Recognition of a Methylobacterium RelE/ParE family toxin by an antibody Fv

The target was a type II toxin-antitoxin system RelE/ParE family toxin from Methylobacterium: MRLRYTPEAADELERILNGISETSPSGGRRVLARIQAATDRLLDQPRSGPPTDLRPMRRTLARPYLIFYTLTEDEVVVVGIRHGARDPATMPDAPSDAP

The starting Fv, with each chain numbered sequentially, was: VH: QVQLVQSGAEVKKPGSSVKVSCKASGGSIYVYAVGWVRQAPGQGLEWVGSVLNIEEKTNYARKFQGRVTITADKSSNIAYMELTSLRFEDTAVYYCARRLHPYIPTGQSGGNSNIYVWGQGTTVTVSS VL: QSALTQPPSASGSPGQSVTISCTGTYNDVDILDSLSWYQQHAGKVPKLMIFEVSYRPSGVPDRFSGSKSGNTASLTVSGLQAEDEADYYCSSFAPKSIRLVFGGGTKLTVL

Structure prediction before any mutation:
């Protein structure tokens, strides 16, 4: 299994990390480390994240963020990253219907 | 569109130092890995050093260890490479390159080339 | 650790296909997962042709393709044209050692 971010998800992560690091460089490092740890676990256990209502999309936690992903035969594809504590109503089961 | 603009050409004497700047516009260097690469006349691409800015981790090629320092200033969006105790064989074009952080792999054919960006190069000539 | 190894030269006639290999060592098998290919014409800045093993940036012709198998990545140039004559470098980033690794380069000649 290999990891891939969609361009949109990579862009979201860049914005998140830049934003945190403006006031807390150590906070940016911790968030990146948590996301890396979560995606490493997905490479080992791809189905560990519970599914969402938009099959085949799944999600996993990298506190305080939710990572939305799909699976192919040989890839874990991160399709979105959202802040988990913002509002359950603003965190749909899928960030978009893009592949 | 991300652009890396490097400082101008330098002519230096042996034993002196050079500091090359690399300013990014249209995008950040902070979330990216930044590498410094040189090419002597008629030679291949040679790695000098790299930084993972978020992790504050840096490494240098063994042949430059002790003579090179790579830094970055997040607020100005400028990366620097300083090479000291210059020798004649340090004559080369020096490039900065920004590439996507290795823990954030992305890919799509026909997609965004802004992820892998090189500066225009800075010619450093070491002569007496 | 170990470098990326490329053949020093390759050649082909116009319209043919050429494959350039890039081999990592046993200890660096994961180094090929983020492998890039650069084309460099004399006196020019290296141009990204392939990234993440097999993706082409916008503006790179589809006759350039990348793949990997085991410890070897490959750049294939099909339908060779005179303008493809250049030096080609494979490159990867080793995150644990924070090294930007380059192969030695392959000079591609179009006969």
């Amino acid at each position: 299994m290999r990891l891939r971010y969609t361009p949109e998800a990579a862009d979201e992560l860049e914005r998140i990390l830049n934003g945190i690091s403006e006031t807390s460089p150590s906070g940016g490092r911790r968030v990146l480390a948590r996301i890396q740890a979560a995606t490493d676990r997905l490479l080992d256990q791809p189905r560990s994240g519970p599914p969402t209502d938009l099959r085949p999309m799944r999600r996993t936690l990298a506190r305080p963020y939710l990572i939305f992903y799909t699976l192919t035969e040989d890839e874990v594809v991160v399709v979105g990253i959202r802040h988990g504590a913002r509002d359950p109503a603003t965190m749909p089961d899928a960030p978009s219907d893009a592949p | 569109q991300v652009q890396l603009v490097q400082s101008g050409a330098e002519v230096k004497k042996p034993g002196s130092s050079v500091k090359v700047s690399c300013k990014a516009s249209g995008g950040s260097i902070y979330v990216y890995a930044v590498g410094w690469v040189r090419q002597a006349p008629g030679q291949g691409l040679e790695w000098v050093g790299s930084v993972l800015n978020i992790e504050e981790k840096t490494n240098y090629a063994r042949k430059f260890q002790g003579r090179v320092t790579i830094t970055a200033d997040k607020s100005s969006n400028i990366a620097y490479m300083e090479l000291t105790s210059l020798r004649f064989e340090d004559t080369a074009v020096y490039y900065c390159a920004r590439r996507l952080h290795p823990y954030i792999p992305t890919g799509q054919s026909g997609g965004n080339s802004n992820i892998y960006v090189w500066g225009q190069g800075t010619t450093v000539t070491v002569s007496s | 650790q170990s470098a990326l190894t490329q053949p020093p030269s390759a050649s082909g006639s116009p319209g043919q296909s050429v494959t350039i290999s890039c081999t990592g060592t046993y200890n660096d098998v994961d180094i090929l997962d983020s492998l890039s290919w650069y084309q460099q014409h004399a006196g020019k800045v290296p141009k990204l042709m392939i990234f993440e093993v097999s993706y082409r940036p916008s503006g790179v012709p589809d006759r350039f393709s990348g793949s990997k198998s085991g410890n070897t990545a490959s750049l294939t140039v099909s339908g060779l044209q005179a303008e493809d004559e250049a030096d080609y470098y494979c490159s990867s980033f080793a995150p644990k050692s924070i090294r930007l690794v380059f192969g030695g380069g392959t000079k591609l000649t179009v006969l």

All structures and binding effects described here, however plausible, were computed rather than measured.

The first candidate, heavy Y103G/T106V, was a better predicted binder than the starting design. In CDR-H3, Y103 had rested against target Q36, whereas glycine only grazed the surface. V106 gave up the threonine's contacts with target Y5 and settled against target P7, a nonpolar ring suited to valine. Heavy G107 gained a backbone hydrogen bond with target Y5. Neither change could be credited separately, and both were carried forward as the template.

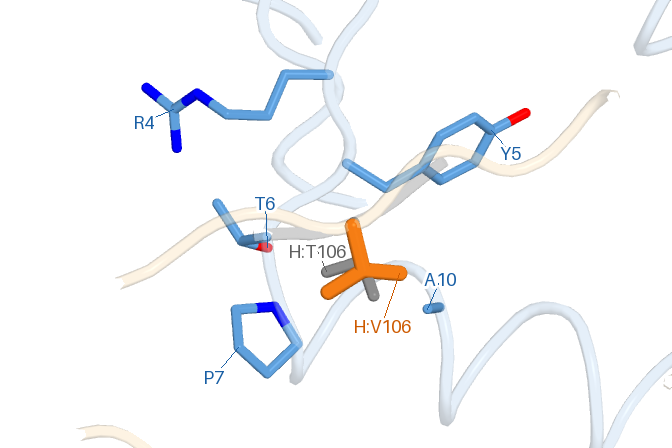
Heavy T106V near target Y5 and P7, with the old side chain gray, the new one orange and target residues blue. The close-ups each come from a single predicted structure, whose polar contacts are dashed; a bond that most other predictions lack is treated as absent in the text.

With heavy Y32L/I54F, predicted affinity decreased sharply. Y32, in CDR-H1, had lain against target E14 and hydrogen-bonded to it, but leucine has no hydroxyl to offer a carboxylate and hardly reached it. In CDR-H2, F54 kept the isoleucine's contacts with target L17 and L32 and added G28 and R29. Either the lost hydrogen bond or the bulkier ring may have been responsible.

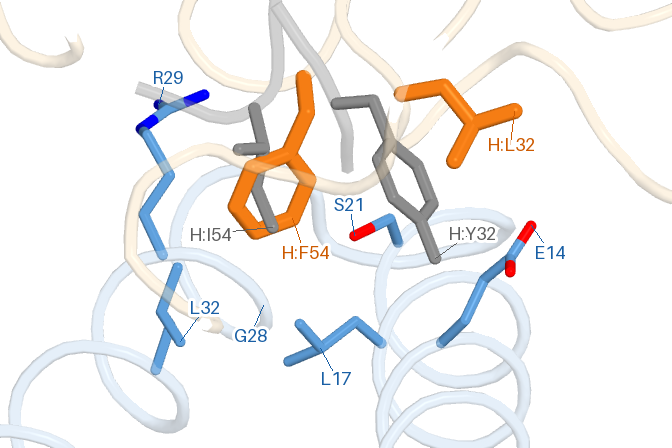
Heavy Y32L and I54F among target E14, L17, R29 and L32.

Heavy G103F underperformed the template in silico. The ring leaned on target Q36, as the original tyrosine had, yet this contact brought no net benefit. Glycine may have permitted a loop shape less accessible to other residues.

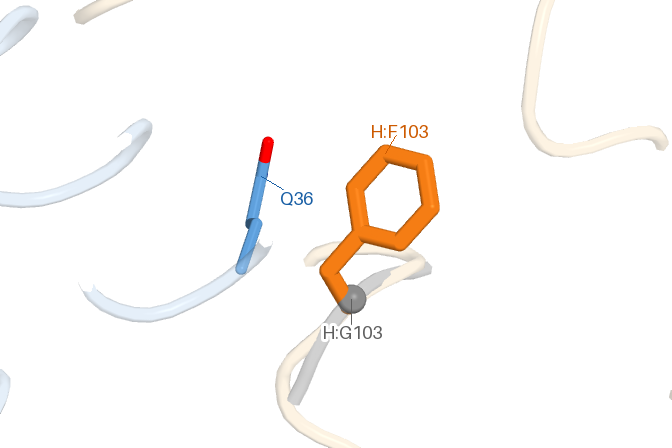
Heavy G103F beside target Q36.

Heavy V31D/G103R was expected to be a much weaker binder. It could not be placed reliably on the target, so its contacts were unknown. V31, in CDR-H1, had sat against target E14 and L17, where aspartate would plausibly meet a like charge and a hydrophobic surface. The loss of glycine at heavy 103 may also have contributed.

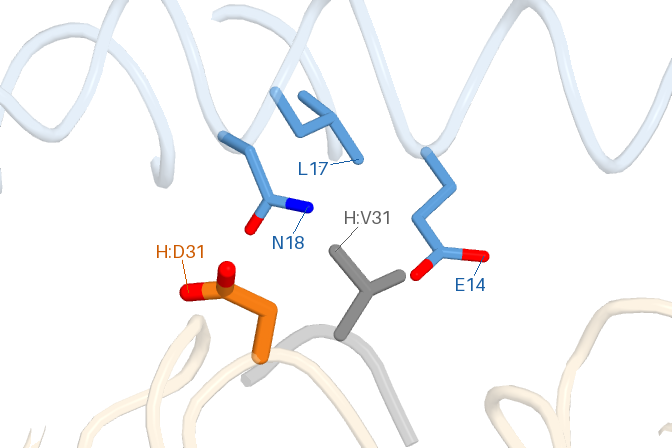
Heavy V31D, overlaid on the template's pose, near target E14, L17 and N18.

Heavy I104V was predicted to diminish binding. Both residues contacted target Y5 and L13 from CDR-H3, so the contacts alone did not explain the difference. Valine, smaller by a methylene group, probably filled this hydrophobic site less completely.

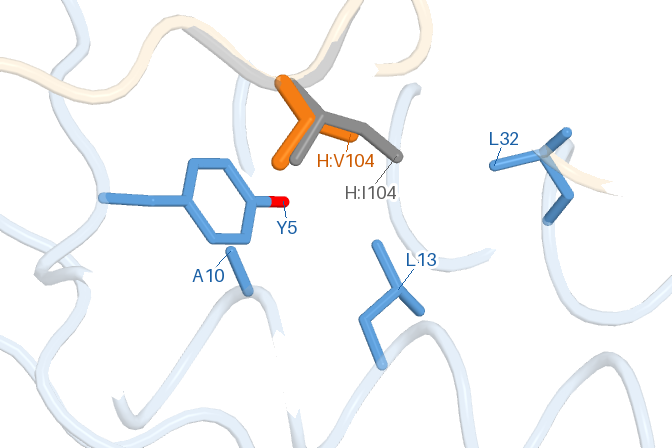
Heavy I104V among target Y5, A10, L13 and L32.

Heavy P105G/G107P was a far poorer predicted binder. P105 had nestled against L3 and Y5 on a target strand and made a backbone hydrogen bond with Y5, while glycine kept only glancing contact. P107 reached target P7 and still bonded to R4, but lost the backbone bond to Y5, consistent with proline's lack of an amide hydrogen. Heavy V106 and Q108 also came away from P7.

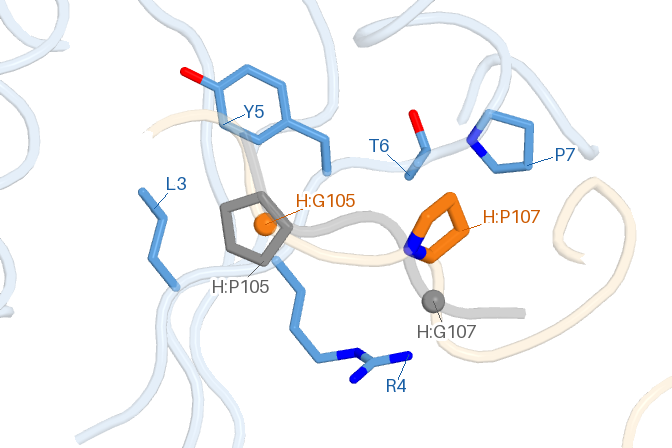
Heavy P105G and G107P along target L3, R4, Y5 and P7.

Predicted affinity decreased greatly for heavy I54S combined with light Y55R, and no dependable pose emerged. Serine would cover little of the hydrophobic patch at target L17 and L32 that I54 had occupied. Light Y55, in CDR-L2, had hydrogen-bonded to target R4 and E75 and lain against R4, which an arginine might repel. The two effects could not be separated.

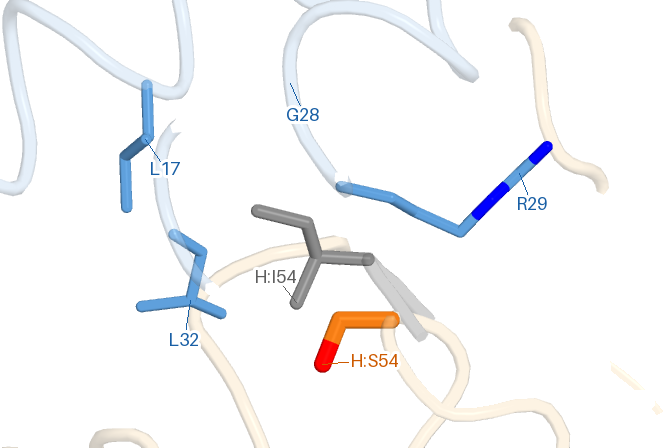
Heavy I54S near target L17, G28, R29 and L32.

Heavy G103D underperformed by a wide margin in silico. Aspartate formed a hydrogen bond to target Q36, which glycine had merely brushed. The bond presumably failed to repay the cost of restricting the loop and partly stripping water from a charged group.

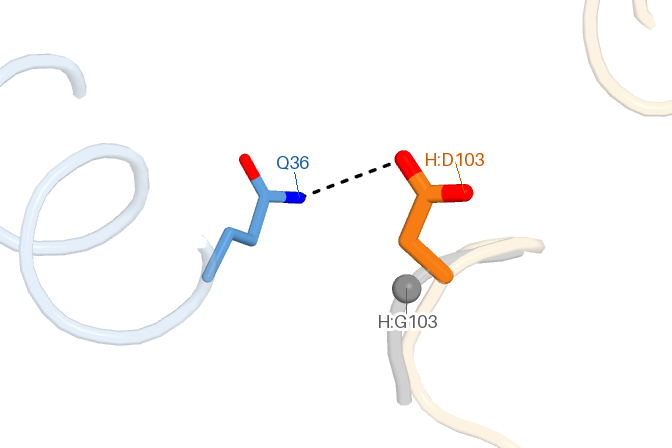
Heavy G103D beside target Q36.

Heavy G103K/G107S was expected to be a weaker binder. Lysine lay along target Q36 and hydrogen-bonded to it. S107 kept the backbone bond with target Y5 but traded a hydrogen bond to R4 for packing, and light Y55 lost its bond to target E75. Again a fuller contact with Q36 came without improvement, although the serine may have shared the cost.

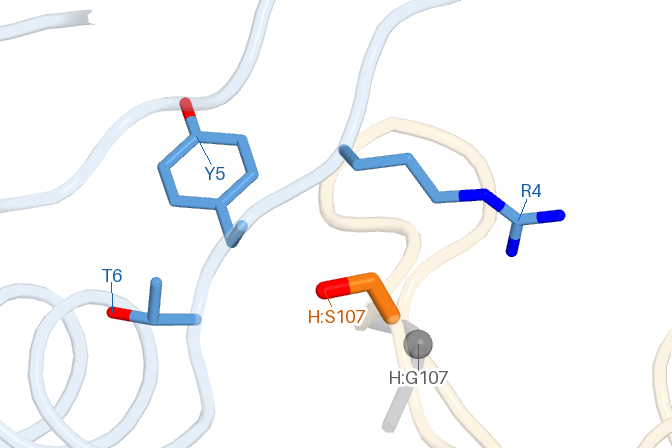
Heavy G107S alongside target R4, Y5 and T6.

Heavy E56D/P105G was predicted to diminish binding severely. The shorter aspartate preserved the CDR-H2 salt bridge with target R29, but G105 lost the proline's hold on target L3 and Y5. The pose shifted, and heavy H101, I104 and V106 parted from target L32, Y5 and P7, respectively. This pattern suggested that the missing proline was the main cause.

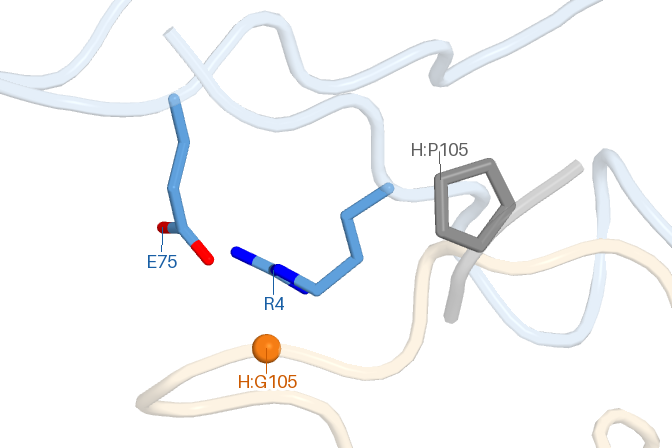
Heavy P105G near target R4 and E75, with the template overlaid on the new pose.

Heavy A33V was predicted to boost binding greatly. Neither alanine nor valine at this CDR-H1 position made lasting contact with the target, so the effect was probably indirect, perhaps through firmer support of the binding loops. Heavy S28 gained a hydrogen bond to target E14, and heavy I104 now met target A10. Meanwhile heavy G107 lost its bonds to target R4 and Y5, and heavy Q108 left P7. This candidate became the template, keeping G103 and V106.

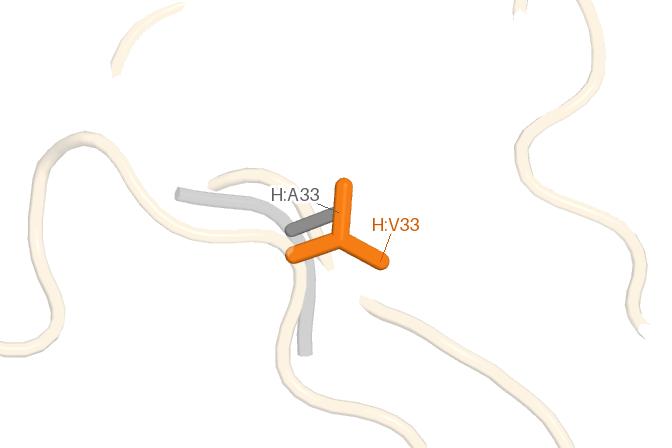
Heavy A33V, with no target residue close enough to be drawn.

Heavy P105G alone was a much poorer predicted binder than the new template. Close packing with target L3 and Y5 disappeared along with the backbone bond to Y5, and heavy I104 withdrew from target A10. Removing the proline was thus sufficient for a large penalty, probably because its ring both covered nonpolar surface and held the backbone in position.

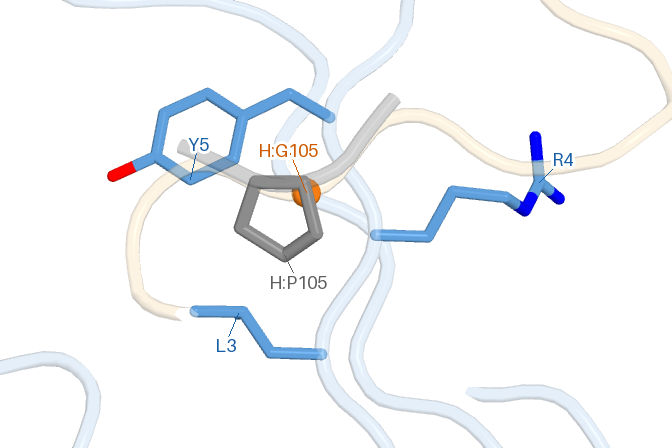
Heavy P105G beside target L3, R4 and Y5.

Heavy Y32K/L100V was expected to be a far weaker binder, and its placement on the target was uncertain. Lysine could in principle have paired with target E14, but lacked the ring that tyrosine had laid against it. L100, in CDR-H3, had only skimmed target A10 and may have mattered more for loop structure. Either change could have caused the loss.

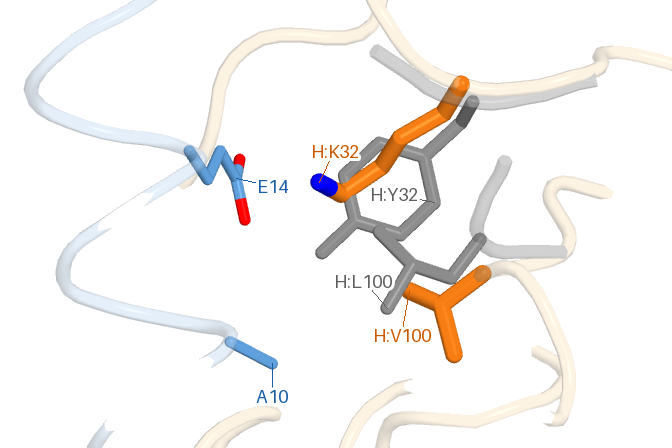
Heavy Y32K and L100V, overlaid on the template's pose, near target A10 and E14.

For heavy G103Y/V106T, which restored two starting residues, predicted affinity decreased markedly. Tyrosine returned to target Q36, threonine exchanged the valine's contact with target P7 for one with Y5, and heavy E56 no longer lay against target R29. The glycine and valine pair was therefore still favored with V33 present.

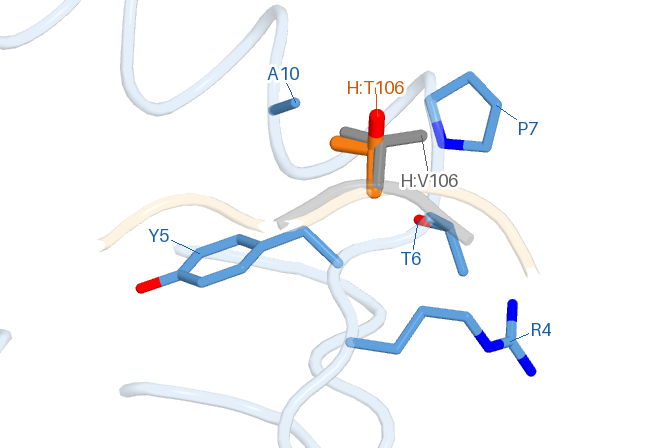
Heavy V106T near target Y5, P7 and A10.

Heavy H101W strongly underperformed in silico. In CDR-H3, histidine had contacted target L32, and tryptophan extended this to Q36. Elsewhere, heavy S28 and K74 lost hydrogen bonds to target E14 and N18, and heavy E56 lost its packing against R29. Despite new bonds to target Y5 and E75, the larger ring seemed to have disturbed the fit against the helices.

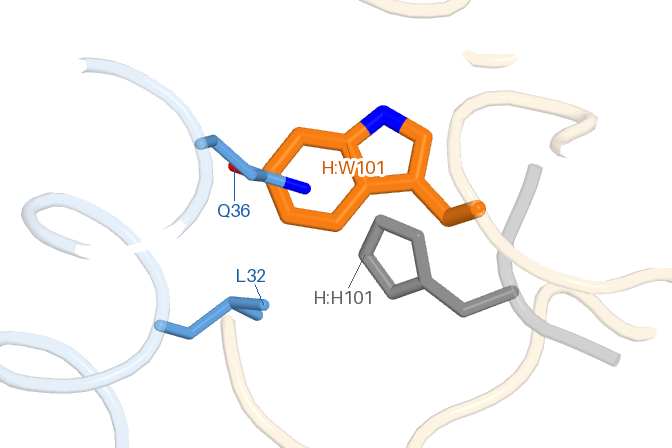
Heavy H101W beside target L32 and Q36.

The best design overall carried heavy A33V/Y103G/T106V and was a much better predicted binder than the starting Fv, with a confidently modelled interface. Its sequence was: VH: QVQLVQSGAEVKKPGSSVKVSCKASGGSIYVYVVGWVRQAPGQGLEWVGSVLNIEEKTNYARKFQGRVTITADKSSNIAYMELTSLRFEDTAVYYCARRLHPGIPVGQSGGNSNIYVWGQGTTVTVSS VL: QSALTQPPSASGSPGQSVTISCTGTYNDVDILDSLSWYQQHAGKVPKLMIFEVSYRPSGVPDRFSGSKSGNTASLTVSGLQAEDEADYYCSSFAPKSIRLVFGGGTKLTVL

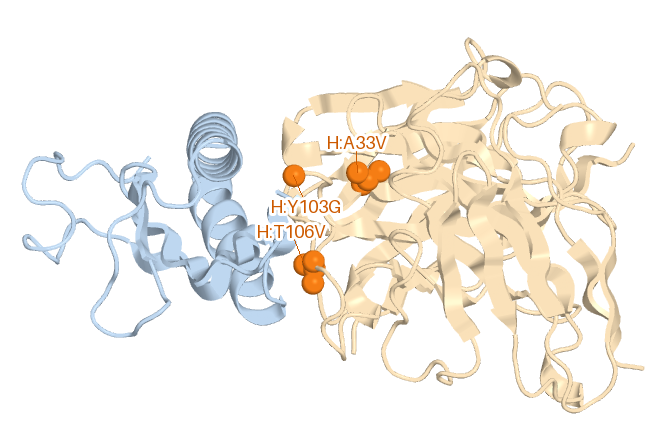
The final complex, with the target pale blue, the binder pale orange and side chains that differ from the start as orange spheres.

On this target, the predictions favored closely fitting nonpolar residues in CDR-H3: isoleucine at heavy 104 against target Y5, A10 and L13, and proline at heavy 105 against target L3 and Y5, with a backbone bond to Y5. Glycine was preferred at heavy 103, accompanied by valine at heavy 106 against target P7. Histidine was preferred to tryptophan at heavy 101 beside target L32, and valine to alanine at heavy 33, away from direct contact.

Along the target helices, the favored design placed aliphatic heavy V31 and I54 on L17. It offered hydroxyls from heavy S28 and Y32 to E14 and from heavy Y30 to S21, and paired heavy E56 with R29 and the framework residue heavy K74 with E22. These preferences were less certain, since the positions were changed only in pairs or not at all.

The predictions argued against shrinking heavy I104, exchanging heavy P105 for glycine, or reaching for target Q36 with larger side chains at heavy 101 or 103. More tentatively, they discouraged polar replacements facing target L17 and the loss of tyrosine beside target E14.